Designing an antibody Fv against a molybdopterin synthase sulfur carrier

The target is the sulfur carrier subunit of molybdopterin synthase from an Acidiferrobacteraceae bacterium. Its site combines a largely nonpolar strand surface, a charged helical patch and the C-terminal tail.

Target sequence: MDLKIKLVGRLKEYWNDGSSVEVTEGATVLDVLKQLNIPDEEAGMVAINDESVPRKERGIVKVVPGDSMTILPMVHGG

Starting Fv: VH: EVQLVESGGGLVQPGGSLRLSCAASGFTSRYSQYHWVRQAPGKGLEWVASILVYDGDTYYADSVKGRFTISADTSKNTAYLQMNSLRAEDTAVYYCARFDFETDIWYWGQGTLVTVSS VL: DIQMTQSPSSLSASVGDRVTITCRASQSIFSDLAWYQQKPGKAPKLLIYSASRLLSGVPSRFSGSRSGTDFTLTISSLQPEDFATYYCQQYYRAPYTFGQGTKVEIK

The structures are predicted, and each binding outcome is computed from their interfaces rather than measured. Binder residues carry H: for the heavy chain or L: for the light chain, while target residues have no prefix. Numbering is sequential along each chain.

Initially, the heavy chain covers Met45, Leu72, Pro73 and Val75 and forms a salt bridge with Asp50. The light chain meets Arg10, Glu13, Tyr14 and Glu42, and its CDR-L3 follows the tail from His76 to Gly78. Each mutant is built on the current lead and compared with it.

L:p.Asp32Asn gives a large predicted gain. In CDR-L1, the aspartate forms a salt bridge with Arg10, whereas the neutral asparagine only grazes it. The pose shifts, and H:Tyr31 leaves Met45 for Lys6, Val8 and Thr70. Releasing the charge pair may let the Fv settle better elsewhere. This mutant becomes the current lead.

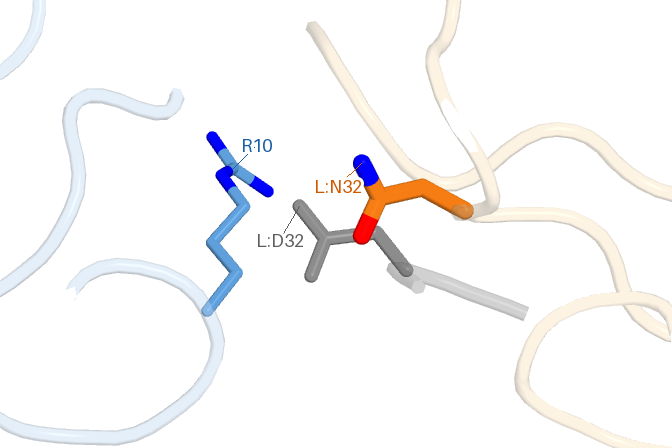
L:p.Asp32Asn is shown beside Arg10, with the old side chain gray, the new one orange and the target blue. Only one of the repeated predictions is pictured each time, with dashes for its possible hydrogen bonds; only those that persist from model to model count as bonds in the text.

H:p.Tyr54His/H:p.Phe101Glu/H:p.Glu102Thr ranks worse. H:His54 lacks the tyrosine's contact with Met45, and H:Glu101 only brushes Val8, Pro73 and Val75, where the phenylalanine rests. H:Thr102 trades a salt bridge with Lys6 for contact with Leu72, and the pose moves. Placing a carboxylate against nonpolar residues is a plausible cost, though it is not tested alone.

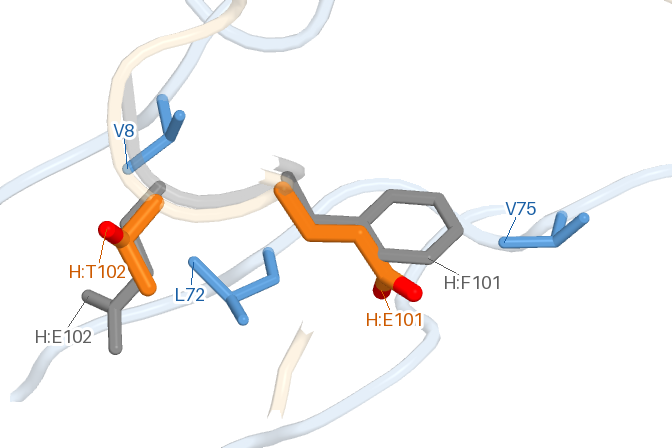
H:p.Phe101Glu/H:p.Glu102Thr appears with Val8, Leu72 and Val75, the old binder laid onto the new pose.

With H:p.Phe101Leu/H:p.Asp104Glu/L:p.Phe30Met, predicted affinity is higher. In CDR-H3, leucine keeps Val8 and Pro73 but releases Val75. H:Glu104 reaches Gly9 and hydrogen bonds to the Arg10 backbone, while L:Met30 lies against Arg10, Glu13 and Tyr14. Both replace residues with no stable contact in the current lead, so reach and flexibility may help, although the credit cannot be divided. All three substitutions are carried forward.

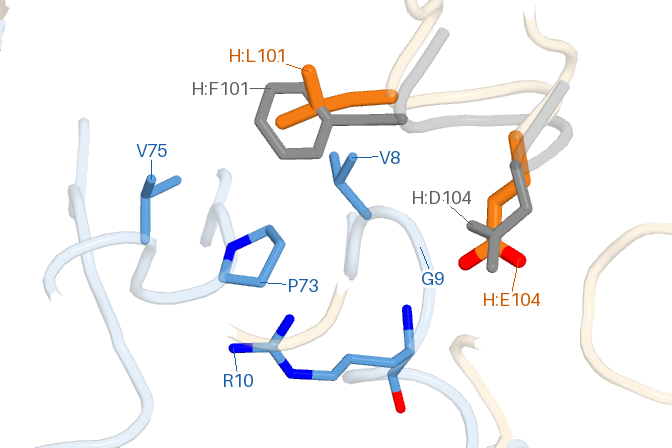
H:p.Phe101Leu/H:p.Asp104Glu is drawn with Val8, Gly9, Arg10, Pro73 and Val75.

L:p.Met30Val/L:p.Tyr92Asp is computed to be strongly unfavorable. No reliable pose emerges, so the new contacts are unknown. In the current lead, L:Met30 covers the helical patch, and L:Tyr92 both touches and hydrogen bonds to Arg10 and Glu42. Shorter side chains may not span this surface, and aspartate may repel Glu42.

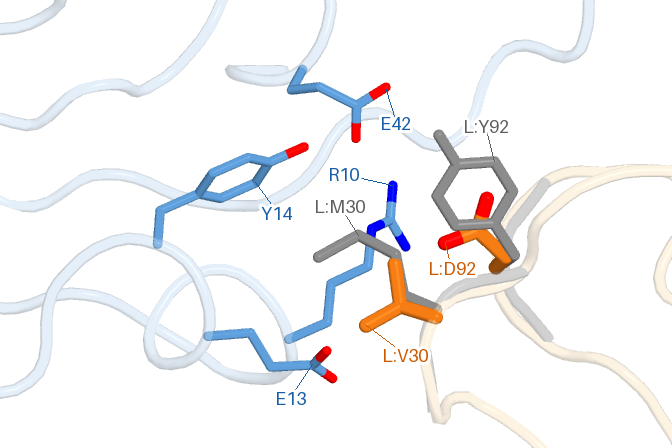
L:p.Met30Val/L:p.Tyr92Asp is laid onto the earlier pose near Arg10, Glu13, Tyr14 and Glu42.

H:p.Tyr31His produces a large predicted loss. This CDR-H1 tyrosine rests on Thr70 and Leu72, whereas histidine meets Met45 and Leu72. Nearby, H:Tyr54 loses Leu72 and H:Leu101 loses Val8. The smaller, more polar ring probably covers the strand surface less well.

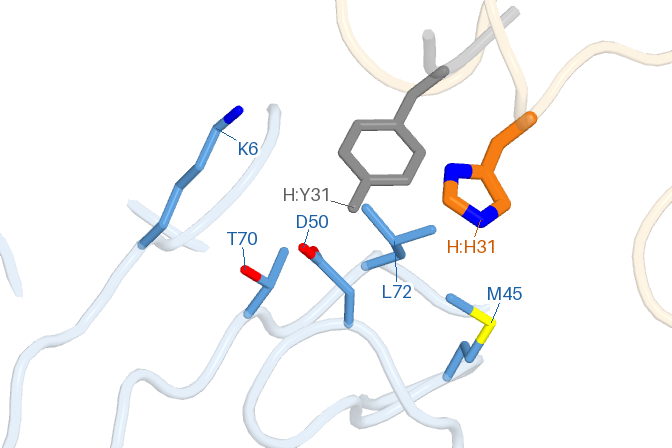
H:p.Tyr31His is shown among Lys6, Met45, Asp50, Thr70 and Leu72.

L:p.Met30Tyr ranks far worse. Methionine touches Arg10, Glu13 and Tyr14, but tyrosine finds no lasting partner, and the hydrogen bond from H:Glu104 to the Arg10 backbone disappears. A flexible chain seems to follow this patch more readily than a rigid ring, so added bulk need not add contact.

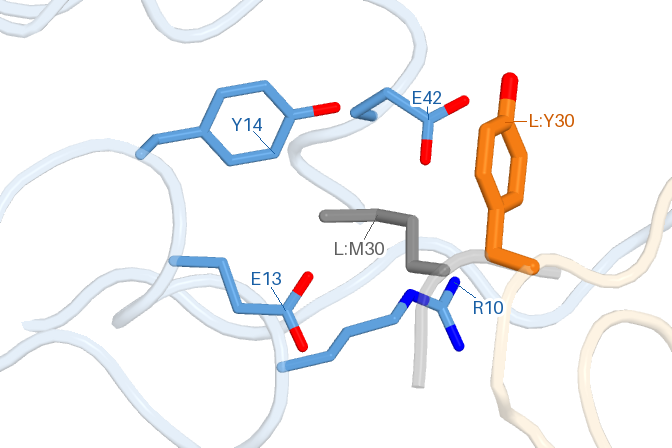
L:p.Met30Tyr appears with Arg10, Glu13, Tyr14 and Glu42.

For H:p.Tyr31Arg/H:p.Tyr59Phe, predicted affinity is lower. H:Arg31 keeps Leu72 but not Thr70, and in CDR-H2 the ring at H:59 moves from Val75 and His76 to Gly77. The salt bridge between H:Arg30 and Asp50 also goes. Either a looser hold on the strands or the altered tail contact could be responsible.

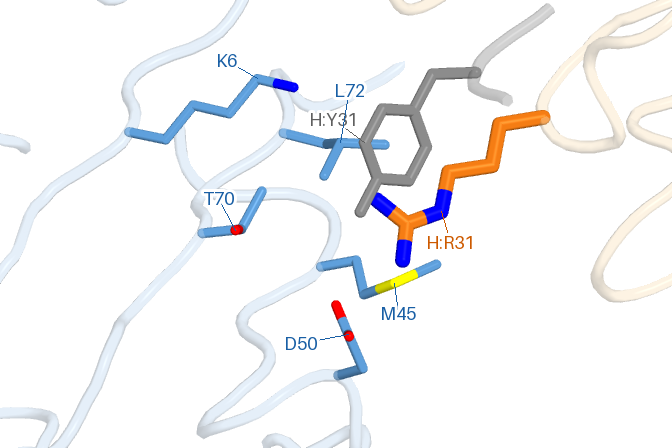
Lys6, Met45, Asp50, Thr70 and Leu72 are drawn around H:p.Tyr31Arg.

H:p.Arg30Asn/H:p.Tyr31Ile/L:p.Ala94Phe is predicted to be harmful. H:Asn30 gives up the salt bridge with Asp50, and H:Ile31 retains only Leu72. L:Phe94 leans on Val75 and Gly77, its backbone now bonding to His76 instead of Val75. The added tail contact apparently fails to offset the losses in CDR-H1.

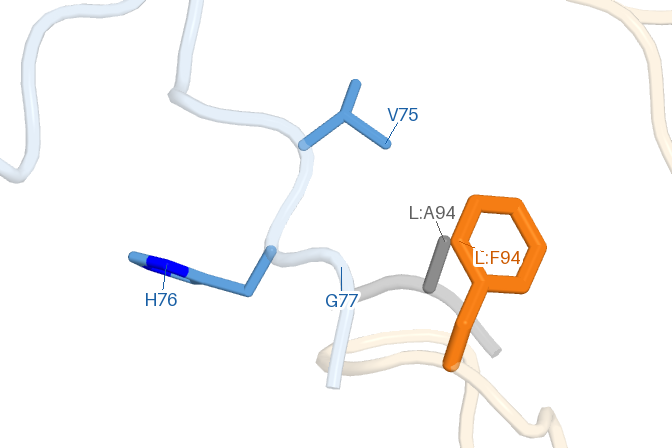
L:p.Ala94Phe is shown beside Val75, His76 and Gly77.

L:p.Tyr92Arg/L:p.Ala94Gly brings a large predicted loss. L:Arg92 forms a salt bridge with Glu42 but also places its positive charge close to Arg10, while glycine preserves the backbone bond to Val75. The pose shifts, separating H:Arg30 from Asp50. A position between opposite charges may suit a neutral residue, since either charge would meet a repelling neighbor, though glycine's flexibility could also contribute.

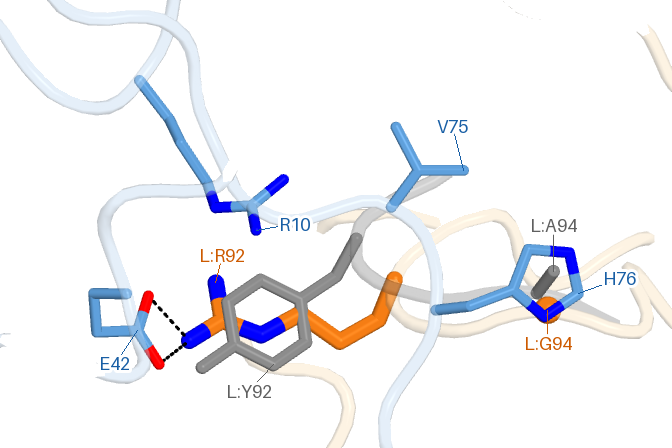
L:p.Tyr92Arg/L:p.Ala94Gly appears with Arg10, Glu42, Val75 and His76.

L:p.Met30Phe/L:p.Asn32Asp, which restores two starting residues, ranks worse. Phenylalanine keeps Arg10 but misses Glu13 and Tyr14. L:Asn32, which in the current lead hydrogen bonds to Arg10, gives way to a salt-bridging aspartate, while H:Glu104 and L:Tyr92 lose their hydrogen bonds with that residue. A salt bridge, it seems, must be weighed against the surrounding contacts.

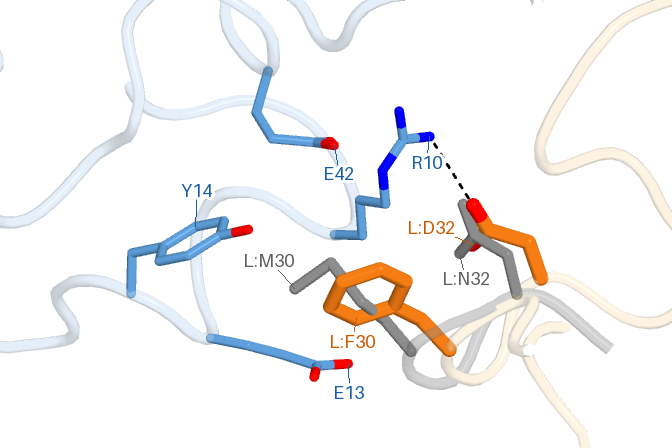
L:p.Met30Phe/L:p.Asn32Asp is drawn with Arg10, Glu13, Tyr14 and Glu42.

H:p.Glu102Arg/L:p.Asn32Ala/L:p.Tyr91Gln is computed to be highly unfavorable, and the Fv cannot be placed with confidence. H:Glu102 normally pairs with Lys6, so reversing its charge may cause repulsion. Alanine cannot supply the amide that L:Asn32 offers Arg10. L:Tyr91 only skims Arg10, leaving its role unclear.

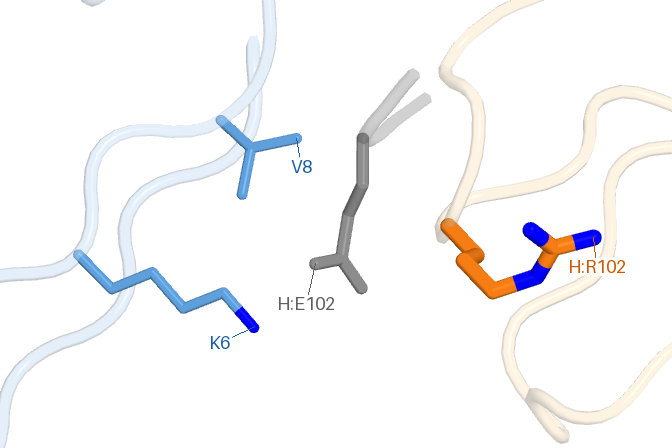
H:p.Glu102Arg is laid onto the earlier pose beside Lys6 and Val8.

With H:p.Gln33Phe/H:p.Glu102Leu/L:p.Arg93Leu, predicted affinity is much lower. H:Phe33 makes fuller contact with Val75, and L:Leu93 lies along Met74 to Gly77. However, the salt bridges from H:Glu102 to Lys6 and from L:Arg93 to Glu42 vanish, as do that arginine's hydrogen bonds to the Glu41 and His76 backbones. Nonpolar contact appears a poor replacement for these polar pairings.

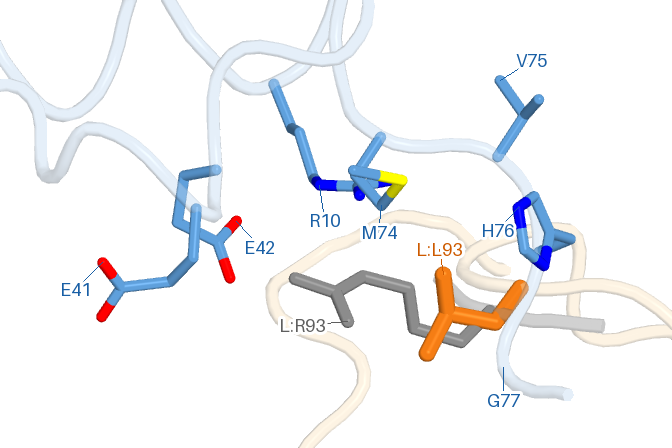
L:p.Arg93Leu is shown with Arg10, Glu41, Glu42 and Met74 through Gly77.

L:p.Ser31Val is predicted to be harmful. Serine hydrogen bonds to Glu13, whereas valine merely rests against Arg10 and Glu13, and neighboring L:Asn32 loses its bond to Arg10. A small hydroxyl probably suits the carboxylate better than a branched hydrocarbon does.

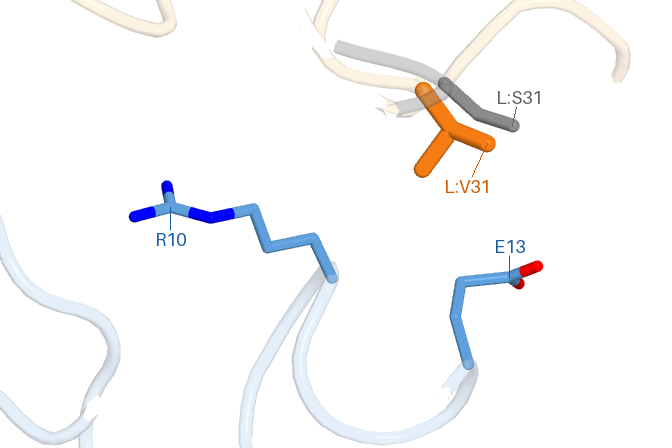
Arg10 and Glu13 are drawn beside L:p.Ser31Val.

H:p.Arg30Tyr/H:p.Tyr54Ser/L:p.Ser31Arg ranks far worse and yields no trustworthy pose. It removes the charge that pairs with Asp50, the ring that covers Met45 and Leu72, and the hydroxyl beside Glu13. With both chains disturbed, the cause cannot be assigned to one substitution.

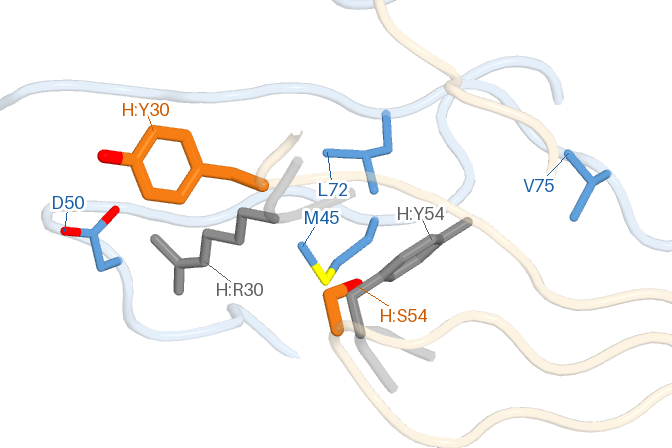
H:p.Arg30Tyr/H:p.Tyr54Ser appears with Met45, Asp50, Leu72 and Val75.

L:p.Ser52Thr/L:p.Ala94Asp is computed to be favorable. Neither residue at L:52 in CDR-L2 engages the target steadily. L:Asp94 keeps alanine's backbone bond to Val75 and adds hydrogen bonds with His76 and the Gly77 backbone. L:Arg93 and L:Tyr96 also gain bonds to the tail's backbone, although H:Leu101 loses Val8 and H:Glu104 its bond to Arg10. A short hydrogen bond acceptor may help fix the tail in place, but an indirect effect of threonine remains possible. Both substitutions enter the current lead.

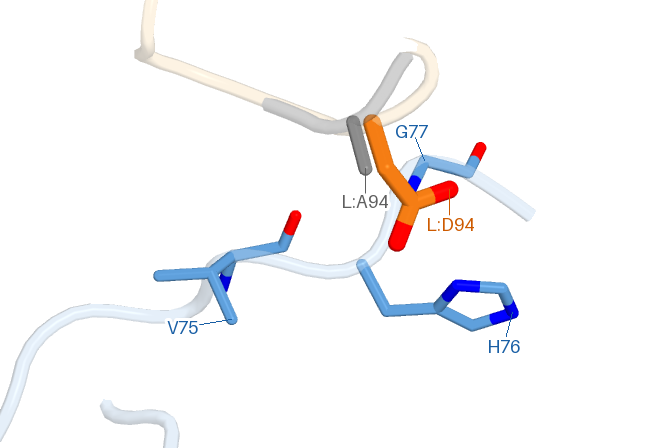
L:p.Ala94Asp is drawn with Val75, His76 and Gly77.

L:p.Asp94Lys causes a large predicted loss, leaving no dependable pose to inspect. Lysine is long and positive, and its side chain cannot accept hydrogen bonds as aspartate's does. It probably disrupts the network along Val75, His76 and Gly77.

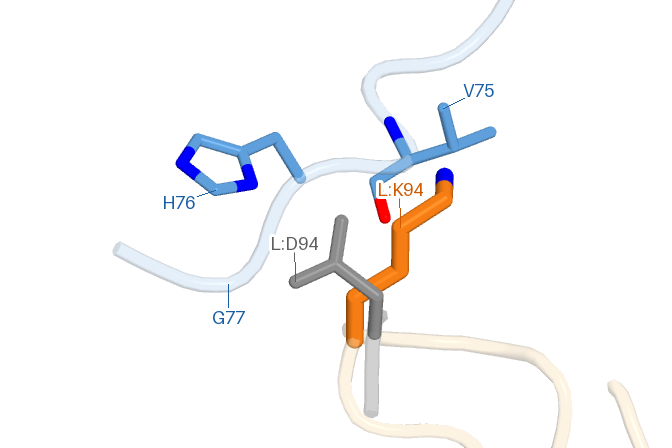
L:p.Asp94Lys is laid onto the earlier pose beside Val75, His76 and Gly77.

H:p.Glu104Asp/L:p.Met30Leu/L:p.Asp94Ala is predicted to be very harmful, and its placement is uncertain. It shortens the side chain that reaches Gly9, puts a branched one at the helical patch and removes the carboxylate beside the tail. Two of the changes look conservative, but any of the three could matter.

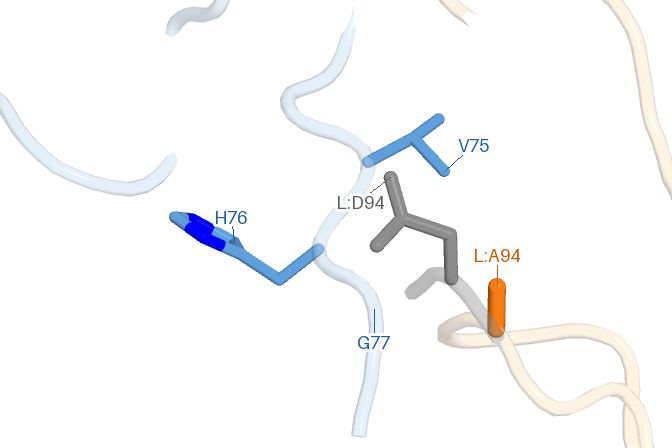
Val75, His76 and Gly77 are shown with L:p.Asp94Ala.

For H:p.Tyr59Ile/L:p.Tyr92Asp/L:p.Asp94Asn, predicted affinity is far lower. H:Ile59 still touches His76, but L:Asp92 retains only a backbone bond with Arg10, and L:Asn94 only the backbone bond with Val75. CDR-L1 also loses hydrogen bonds to Arg10 and Glu13. The pattern suggests a light chain loosened at both the helical patch and the tail.

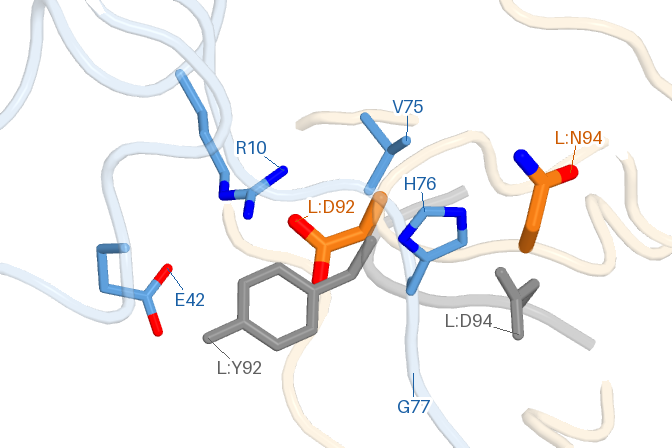
L:p.Tyr92Asp/L:p.Asp94Asn appears with Arg10, Glu42, Val75, His76 and Gly77.

The best design overall carries H:p.Phe101Leu/H:p.Asp104Glu/L:p.Phe30Met/L:p.Asp32Asn/L:p.Ser52Thr/L:p.Ala94Asp. It ranks far better than the starting Fv, and its interface is predicted with confidence.

Final Fv: VH: EVQLVESGGGLVQPGGSLRLSCAASGFTSRYSQYHWVRQAPGKGLEWVASILVYDGDTYYADSVKGRFTISADTSKNTAYLQMNSLRAEDTAVYYCARFDLETEIWYWGQGTLVTVSS VL: DIQMTQSPSSLSASVGDRVTITCRASQSIMSNLAWYQQKPGKAPKLLIYSATRLLSGVPSRFSGSRSGTDFTLTISSLQPEDFATYYCQQYYRDPYTFGQGTKVEIK

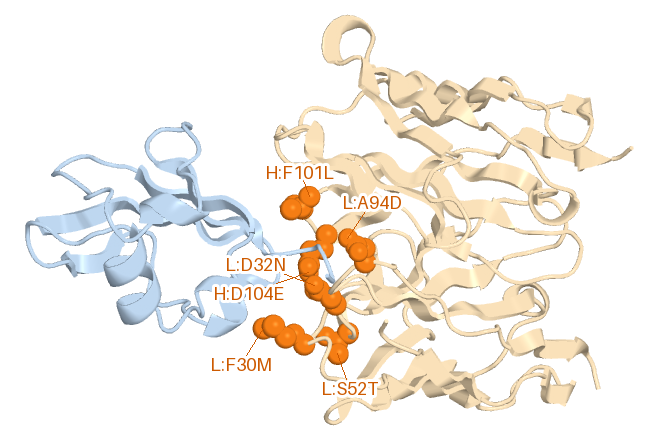
The whole final complex shows the target in pale blue and the binder in pale orange, with side chains that differ from the start as orange spheres.

Over the strand surface, the predictions favor aromatic and nonpolar cover: H:Tyr31 on Thr70 and Leu72, H:Tyr54 on Met45 and Leu72, and H:Leu101 on Leu72 and Pro73. At its edges they favor complementary charges, H:Arg30 for Asp50 and H:Glu102 for Lys6, with H:Glu104 reaching Gly9.

At the helical patch, they favor mostly neutral partners: flexible L:Met30, small hydrogen-bonding L:Ser31 and L:Asn32, and aromatic L:Tyr92. Along the tail, they favor L:Arg93, which also pairs with Glu42, and a short acidic side chain at L:94. Single substitutions support the choices at H:31, L:30, L:31, L:32 and L:94, while the rest are inferred from combined changes.

The predictions argue against charge at H:101 or L:92, aspartate at L:32, lysine at L:94, a ring at L:30, replacing H:Tyr31, and exchanging polar partners for hydrocarbon. They favor an Fv that holds the strands, the helical patch and the tail together in one pose.